Interface replacements in a nanobody against a Perisivirus Pr endonuclease

The target was a putative DNA-binding HNH endonuclease from Perisivirus Pr, possibly a single domain of it.

Target sequence: MDYDCISKLIKYSPESGKLFWVKRDDVCKSWNTRYAGKEAFTATLNGYKYGKILGKNYYAHRIAWLIMNGEFADEIDHIDGNRSNNIYNNLRSVSHQNNMKKYNYAVKQ

Starting nanobody, numbered sequentially along the chain: QVQLQESGGGLEQAGDSLRLSCAASGLTVSSYAMGWFRQAPGKEREFVAYITRLQGVTYYTNSVKGRFTISRDNAKNTVYLQMNSLKPEDTAVYYCARVLGGSVYERLSRADYWGQGTQVTVSS

Here is the predicted structure of the unmutated complex.
Amino acid sequence: MDYDCISKLIKYSPESGKLFWVKRDDVCKSWNTRYAGKEAFTATLNGYKYGKILGKNYYAHRIAWLIMNGEFADEIDHIDGNRSNNIYNNLRSVSHQNNMKKYNYAVKQ
Amino acid sequence: QVQLQESGGGLEQAGDSLRLSCAASGLTVSSYAMGWFRQAPGKEREFVAYITRLQGVTYYTNSVKGRFTISRDNAKNTVYLQMNSLKPEDTAVYYCARVLGGSVYERLSRADYWGQGTQVTVSS
């Protein structure tokens, strides 16, 4: 599922870190009354926020990154260590950081 | 050939408002994330504001939040920066660019098609 599809279903607030259901024309009115505009991805798994979009599971931070950057990242780090804090300033791609951590660890030894 | 043309800069007093424009040719502004950056004398170019492709989610550096607003007009193929409550610290050459994604820490390095810039000077 790509950026164009997900962007029509989920809205992200970078200042609050929250995801929200978007109103949909392809569902019954009772779904929109119950969910549209309400916070999505409120369930947790191992401290991470997660949810389903069209039957498939996603972590909230991966959707937040996709919305802001147009593509999924390989790995995303929560800078403050709080896995539920998806404020955009708290998210960082991990591939370069993993290399820096490995390098810094080796230098200290 | 892609070109971005900034305009609307000038000499303003603190507290004034100014709107910058970024007209694009060879590039459709609605098809990409777009950003504003600035470079003060003797300083490195820095990120100011960003608008995403589809949702139009906006994001701002802390020093301009609540004062500046990025927007775009797809019919005019133009990106705007509305600058309110100007401060002397806002004095810089302002640049428009396409942003190819990345973290907030990578936006400068992942920007391209830089315009020539427009000077904004704010006197106290």

All structures and effects on binding came from comparing computed models, and none was measured.

The first trial assessed T52S with Y59R, and the variant was predicted to bind far less strongly than the starting baseline. Binder T52 had packed on target M68, while binder Y59 had lain against target P14, M68 and Y88 and hydrogen-bonded to N89. The variant could not be placed reliably, but a charged arginine plausibly suited this largely nonpolar patch poorly.

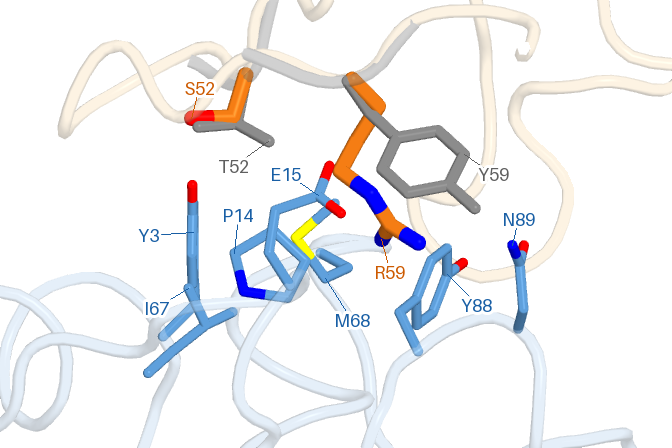
Y59R and T52S overlaid on the earlier pose near target P14, M68 and Y88, with old side chains gray, new ones orange and target residues blue. Here and below, any dashes link polar atoms that lie close in one sampled model; some don't hold up in repeat predictions, and the text doesn't count them.

The replacements T52H and S103D were made next, and the predicted outcome was a large decline. The original residues had touched target M68 and W65, respectively, and no dependable pose emerged without them. Either a bulkier ring beside the methionine or a carboxylate beside the tryptophan could have been responsible.

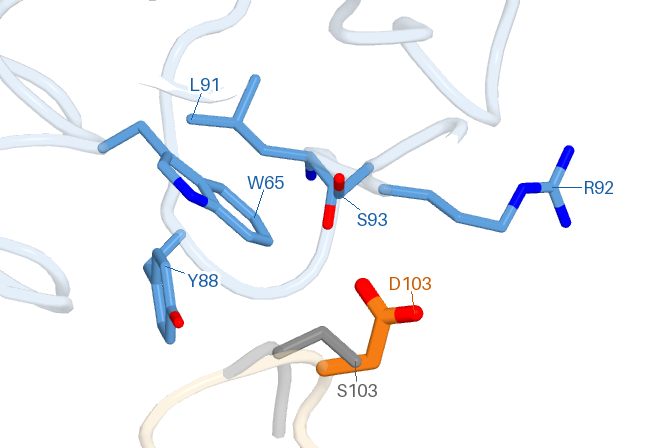
S103D near target W65, Y88 and R92.

L54P yielded a looser binder in the model. Binder L54, in CDR2, had packed against Y3, D4 and S7 of a target helix and made a backbone hydrogen bond to Y3. The variant's position was uncertain. Proline restricts backbone geometry and may have distorted the loop.

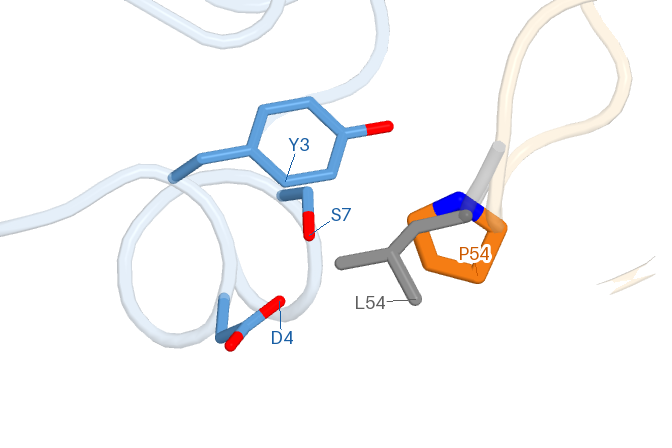
L54P near target Y3, D4 and S7.

The variant carrying L54A and G101A was predicted to bind about as strongly as the baseline. Binder A54 kept both contacts with target Y3 but no longer reached D4 or S7. In CDR3, A101 packed on target N69 and E71, where glycine had only grazed N69, and binder V104 and Y105 gained contacts with target N89. Gains and losses may have cancelled.

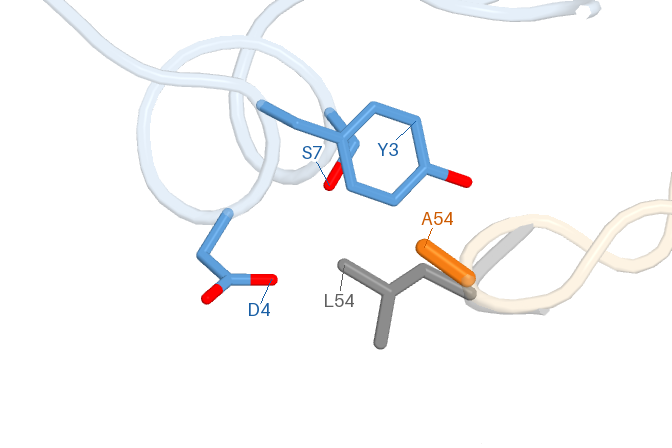
L54A near target Y3, D4 and S7.

V57T and S103R were introduced together, and predicted binding declined. Binder V57 had rested on target P14 and M68, and binder S103 on target W65. No reliable pose was found. Threonine brought a hydroxyl to a nonpolar contact and arginine added bulk and charge, but their effects could not be separated.

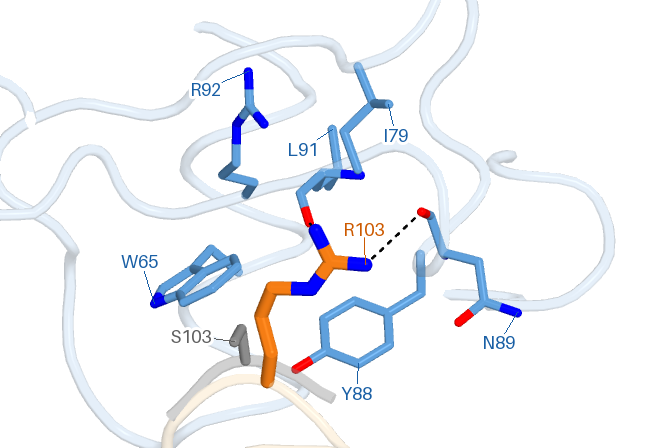
S103R near target W65, Y88 and R92.

Y50D with L54A yielded a binder predicted to be roughly equivalent to the baseline. Binder Y50 had packed on target M68 and hydrogen-bonded to its backbone, whereas D50 made no lasting contact. A54 retained only packing on target Y3. At target N89, binder Y59 lost its hydrogen bond and V104 gained packing. Neither original side chain appeared essential.

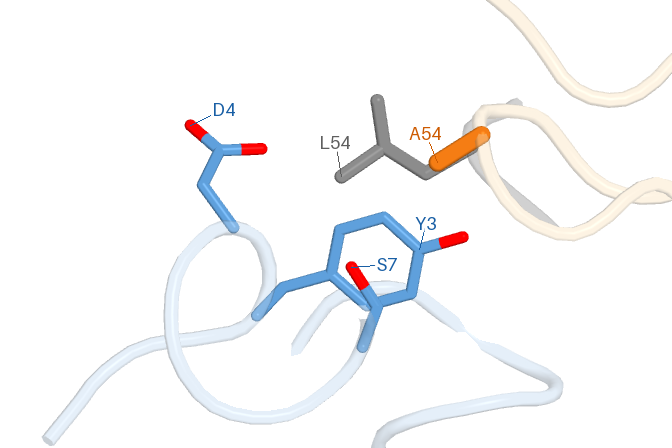
L54A near target Y3, D4 and S7.

The R53E and V57L variant was predicted to bind far less strongly and had no trustworthy pose. Binder R53 had packed on target Y3 and formed a salt bridge with D4, which glutamate would be expected to repel. Leucine may also have fitted differently from valine against target P14 and M68.

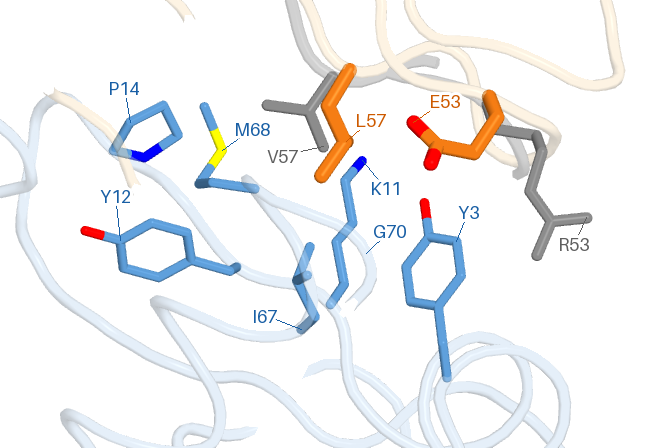
R53E and V57L overlaid on the earlier pose near target Y3, P14 and M68.

R53Y was then combined with Q55W, and the computed outcome was a large decline. Binder Q55 had hydrogen-bonded to the backbone of target S7 and I10 and packed on S7, K11 and I67. The new contacts were unresolved, but the pair removed both this amide and the positive charge facing target D4.

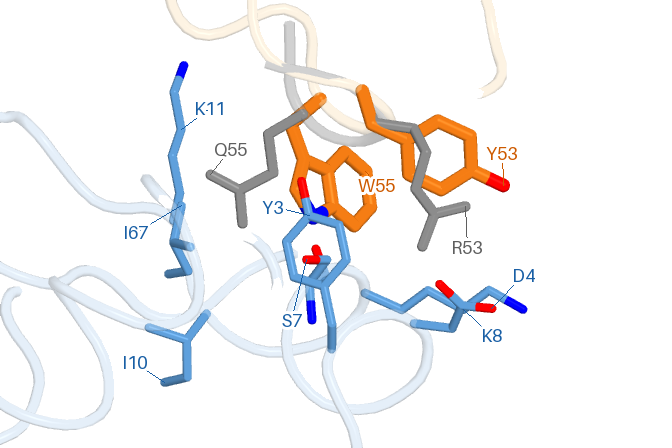
Q55W and R53Y overlaid on the earlier pose near target D4, S7 and I10.

L54Y with V57I yielded a binder modelled as about equal to the baseline. Binder Y54 kept the leucine's contacts and added a hydrogen bond to target D4. I57 extended the valine's packing to target Y12, while binder Q55 lost target I67. Both sites accommodated larger residues without evident benefit, and the starting design remained the baseline.

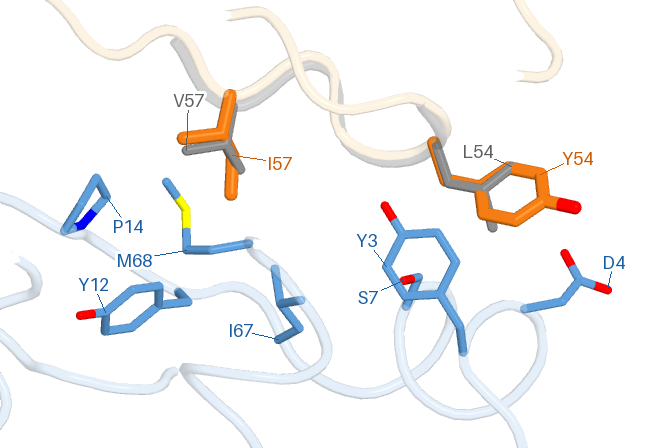
L54Y and V57I near target D4, Y12, P14 and M68.

The variant with T52I and G102D was predicted to bind far less strongly, and its placement was uncertain. The backbone of binder G102 had hydrogen-bonded to target N69 and Y88, a close approach that may leave little room for a side chain. Isoleucine at binder position 52 could also have crowded target M68.

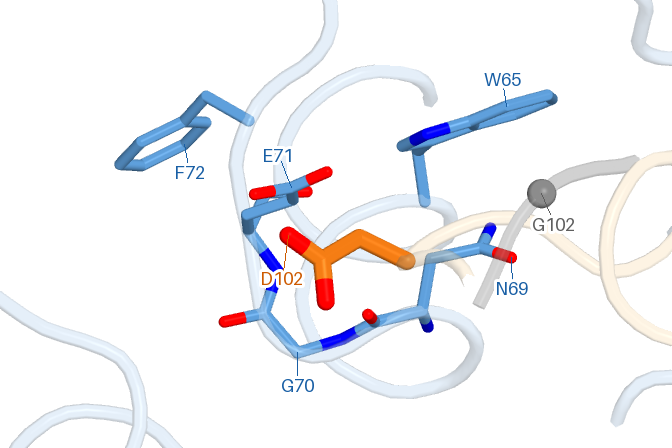
G102D overlaid on the earlier pose near target W65, N69 and E71.

Y50M and G101Q were made together, and the predicted outcome was an improvement. Binder M50 still packed on target M68, without the tyrosine's hydrogen bond. Q101 packed on target W65 and N69, a surface that glycine had hardly reached. The pose shifted, costing the hydrogen bonds from binder L54 to target Y3 and from binder R107 to target Y88. Better packing may have outweighed these losses, and both replacements entered the baseline.

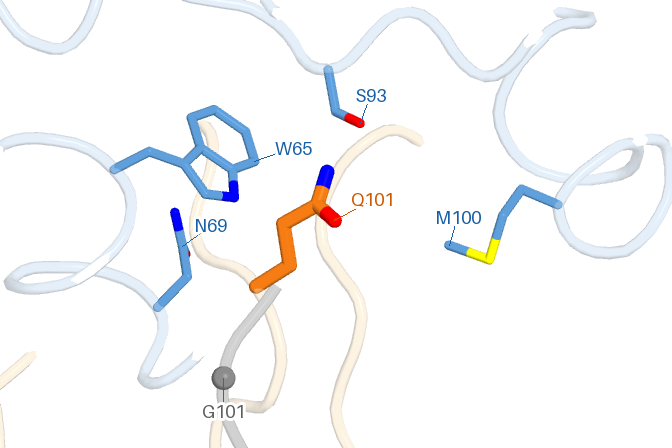
G101Q near target W65 and N69.

L54N with V57Y yielded a far looser binder in the model, with no reliable pose. Binder L54 had packed on target Y3, D4 and S7, and V57 on target P14 and M68. Since position 54 had tolerated both alanine and tyrosine, crowding by the ring at 57 was a plausible but unisolated cause.

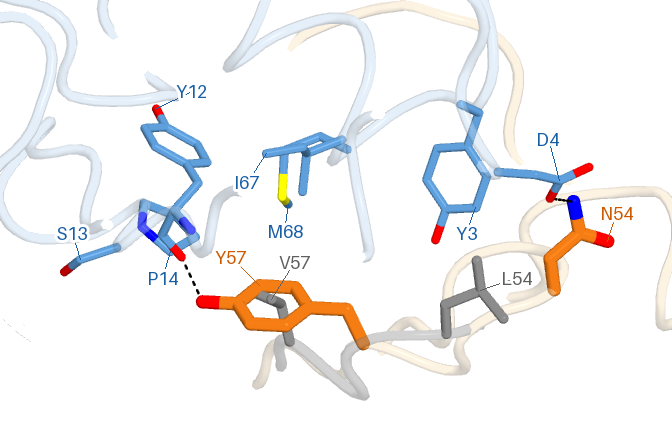
V57Y and L54N near target Y3, D4, P14 and M68.

The Y59I and R107F variant was predicted to bind less strongly than the baseline. Binder I59 kept target Y88 but lost P14 and M68. F107 packed on target Y88, whereas the arginine had only brushed target Y103. The pose moved, separating binder L54, Q101 and Y105 from target S7, W65 and I79, respectively. The new aromatic contact apparently did not offset these losses.

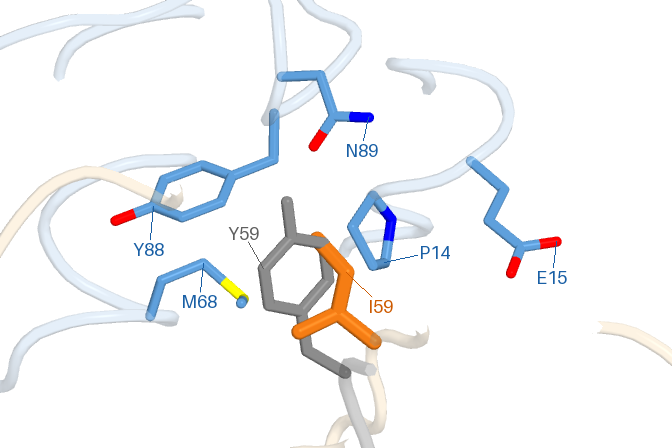
Y59I near target P14, M68 and Y88.

L54T and Q55K were introduced, and predicted binding fell steeply. The variant could not be positioned with confidence. Threonine shortened the side chain facing target Y3, D4 and S7, while lysine may have been unable to reproduce the glutamine's hydrogen bonds to the backbone of target S7 and I10.

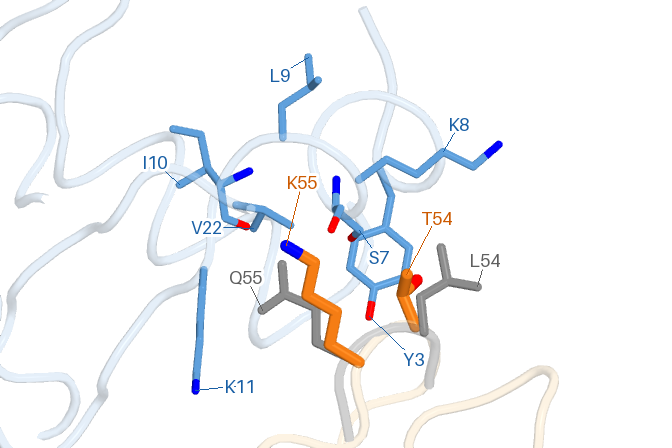
Q55K and L54T overlaid on the earlier pose near target Y3, S7 and I10.

T52S with R107W yielded a binder predicted to be tighter, and both were carried forward. Binder S52 packed on target M68 as threonine had. W107 replaced a marginal contact with packing on target M68 and Y88, although binder Y59 lost Y88. The broad indole seemed well suited to this hydrophobic surface, but its contribution was not isolated. The tolerance of S52 here cast suspicion on Y59R in the first trial.

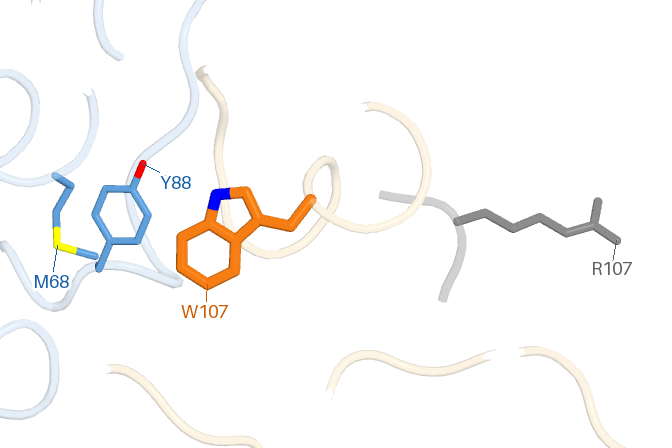
R107W near target M68 and Y88, with the old binder overlaid on the new pose.

The S103A variant was predicted to bind more strongly and became the baseline. Binder S103 by then packed on target R92, and alanine did the same. Binder Y105 also settled against R92, giving up target I79 and a hydrogen bond to the N89 backbone. Removing an unpaired hydroxyl may have helped, though the contacts did not clearly explain the gain.

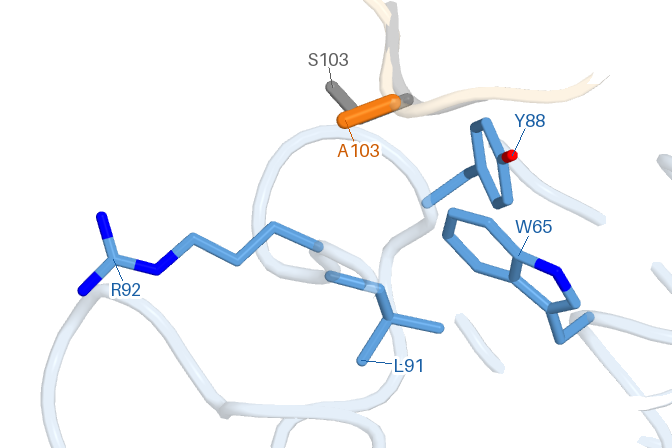
S103A near target W65, Y88 and R92.

R53K and Y59G were made next, and the computed outcome was a large decline with no dependable pose. In this baseline, binder R53 packed on target Y3 and binder Y59 on target P14. Lysine preserved the charge but not the flat guanidinium group, and glycine removed the ring entirely. Either loss could have mattered.

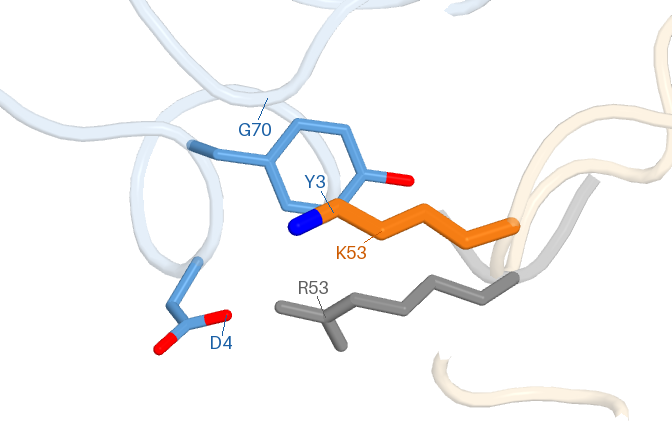
R53K near target Y3, D4 and G70.

T58Q with L100R yielded a tighter binder in the model, and both were retained. Binder Q58, like threonine, only skimmed target P14. R100 lightly touched target N69, where leucine had made no lasting contact. Elsewhere, binder R53 regained its salt bridge to target D4 and Q101 its packing on target W65, suggesting an indirect effect on the loops.

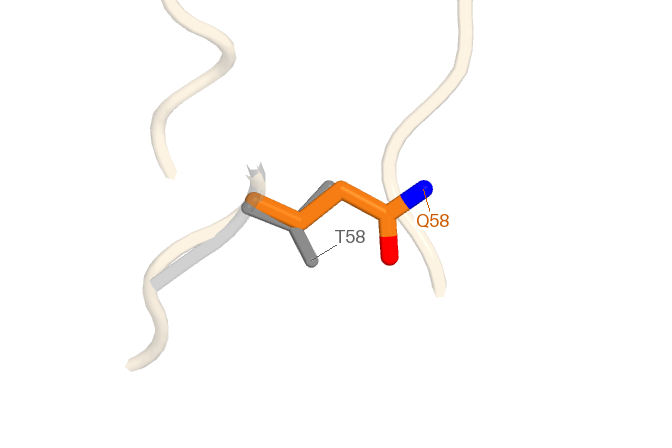
T58Q, with no target residue close enough to be drawn.

The M50Y variant was predicted to bind far less strongly, so methionine was kept. Binder M50 had only grazed target M68, whereas tyrosine packed on it and hydrogen-bonded to its backbone. Binder L54, Y105 and R110 also gained contacts with target Y3, I79 and N69, respectively, but W107 lost its packing on M68. The two aromatic residues may have competed for that methionine, a conflict absent when position 107 was arginine.

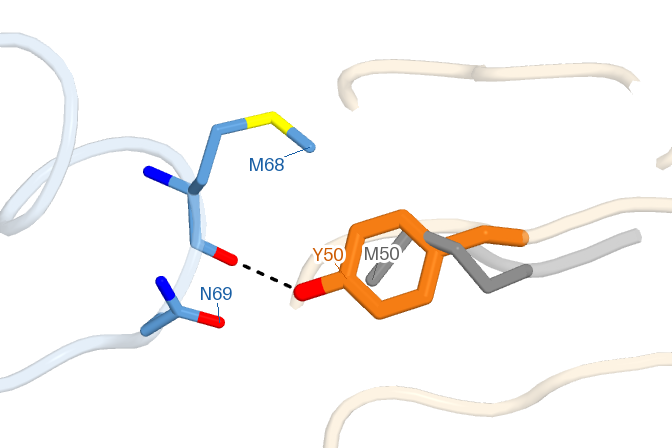
M50Y near target M68 and N69.

The best design carried Y50M, T52S, T58Q, L100R, G101Q, S103A and R107W. It had a confidently modelled interface and was predicted to bind far more strongly than the starting nanobody.

Final sequence: QVQLQESGGGLEQAGDSLRLSCAASGLTVSSYAMGWFRQAPGKEREFVAMISRLQGVQYYTNSVKGRFTISRDNAKNTVYLQMNSLKPEDTAVYYCARVRQGAVYEWLSRADYWGQGTQVTVSS

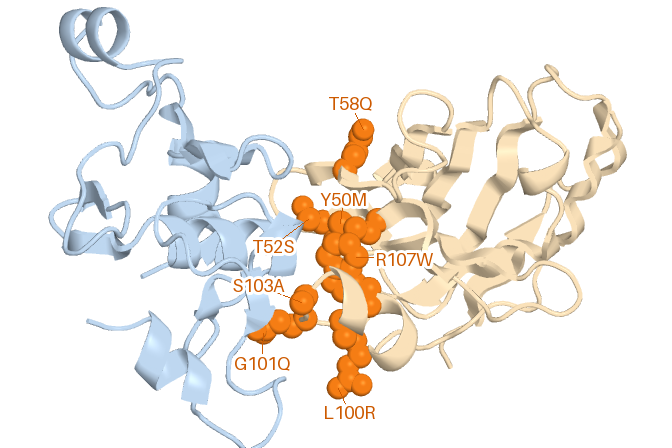
The final complex, with the target pale blue, the binder pale orange and side chains that differ from the start as orange spheres.

The predictions favored hydrophobic coverage of target P14, M68 and Y88, using a small residue at binder position 52, valine or isoleucine at 57, tyrosine at 59 and tryptophan at 107, with methionine at 50. Polar contacts bordered this patch: binder R53 and K65 paired with target D4 and E15, and binder Q55 bonded to the backbone of target S7 and I10. Binder position 54 accepted leucine, alanine or tyrosine. In CDR3, the models favored Q101 for packing and hydrogen bonding at target W65 and E71, G102 for backbone bonds to target N69 and Y88, and A103 against target R92.

The clearest things to avoid were proline at binder position 54 and tyrosine at 50 alongside W107. Paired replacements also argued, less conclusively, against altering binder R53, Q55, Y59 or G102, enlarging position 52, or placing a charge at 103.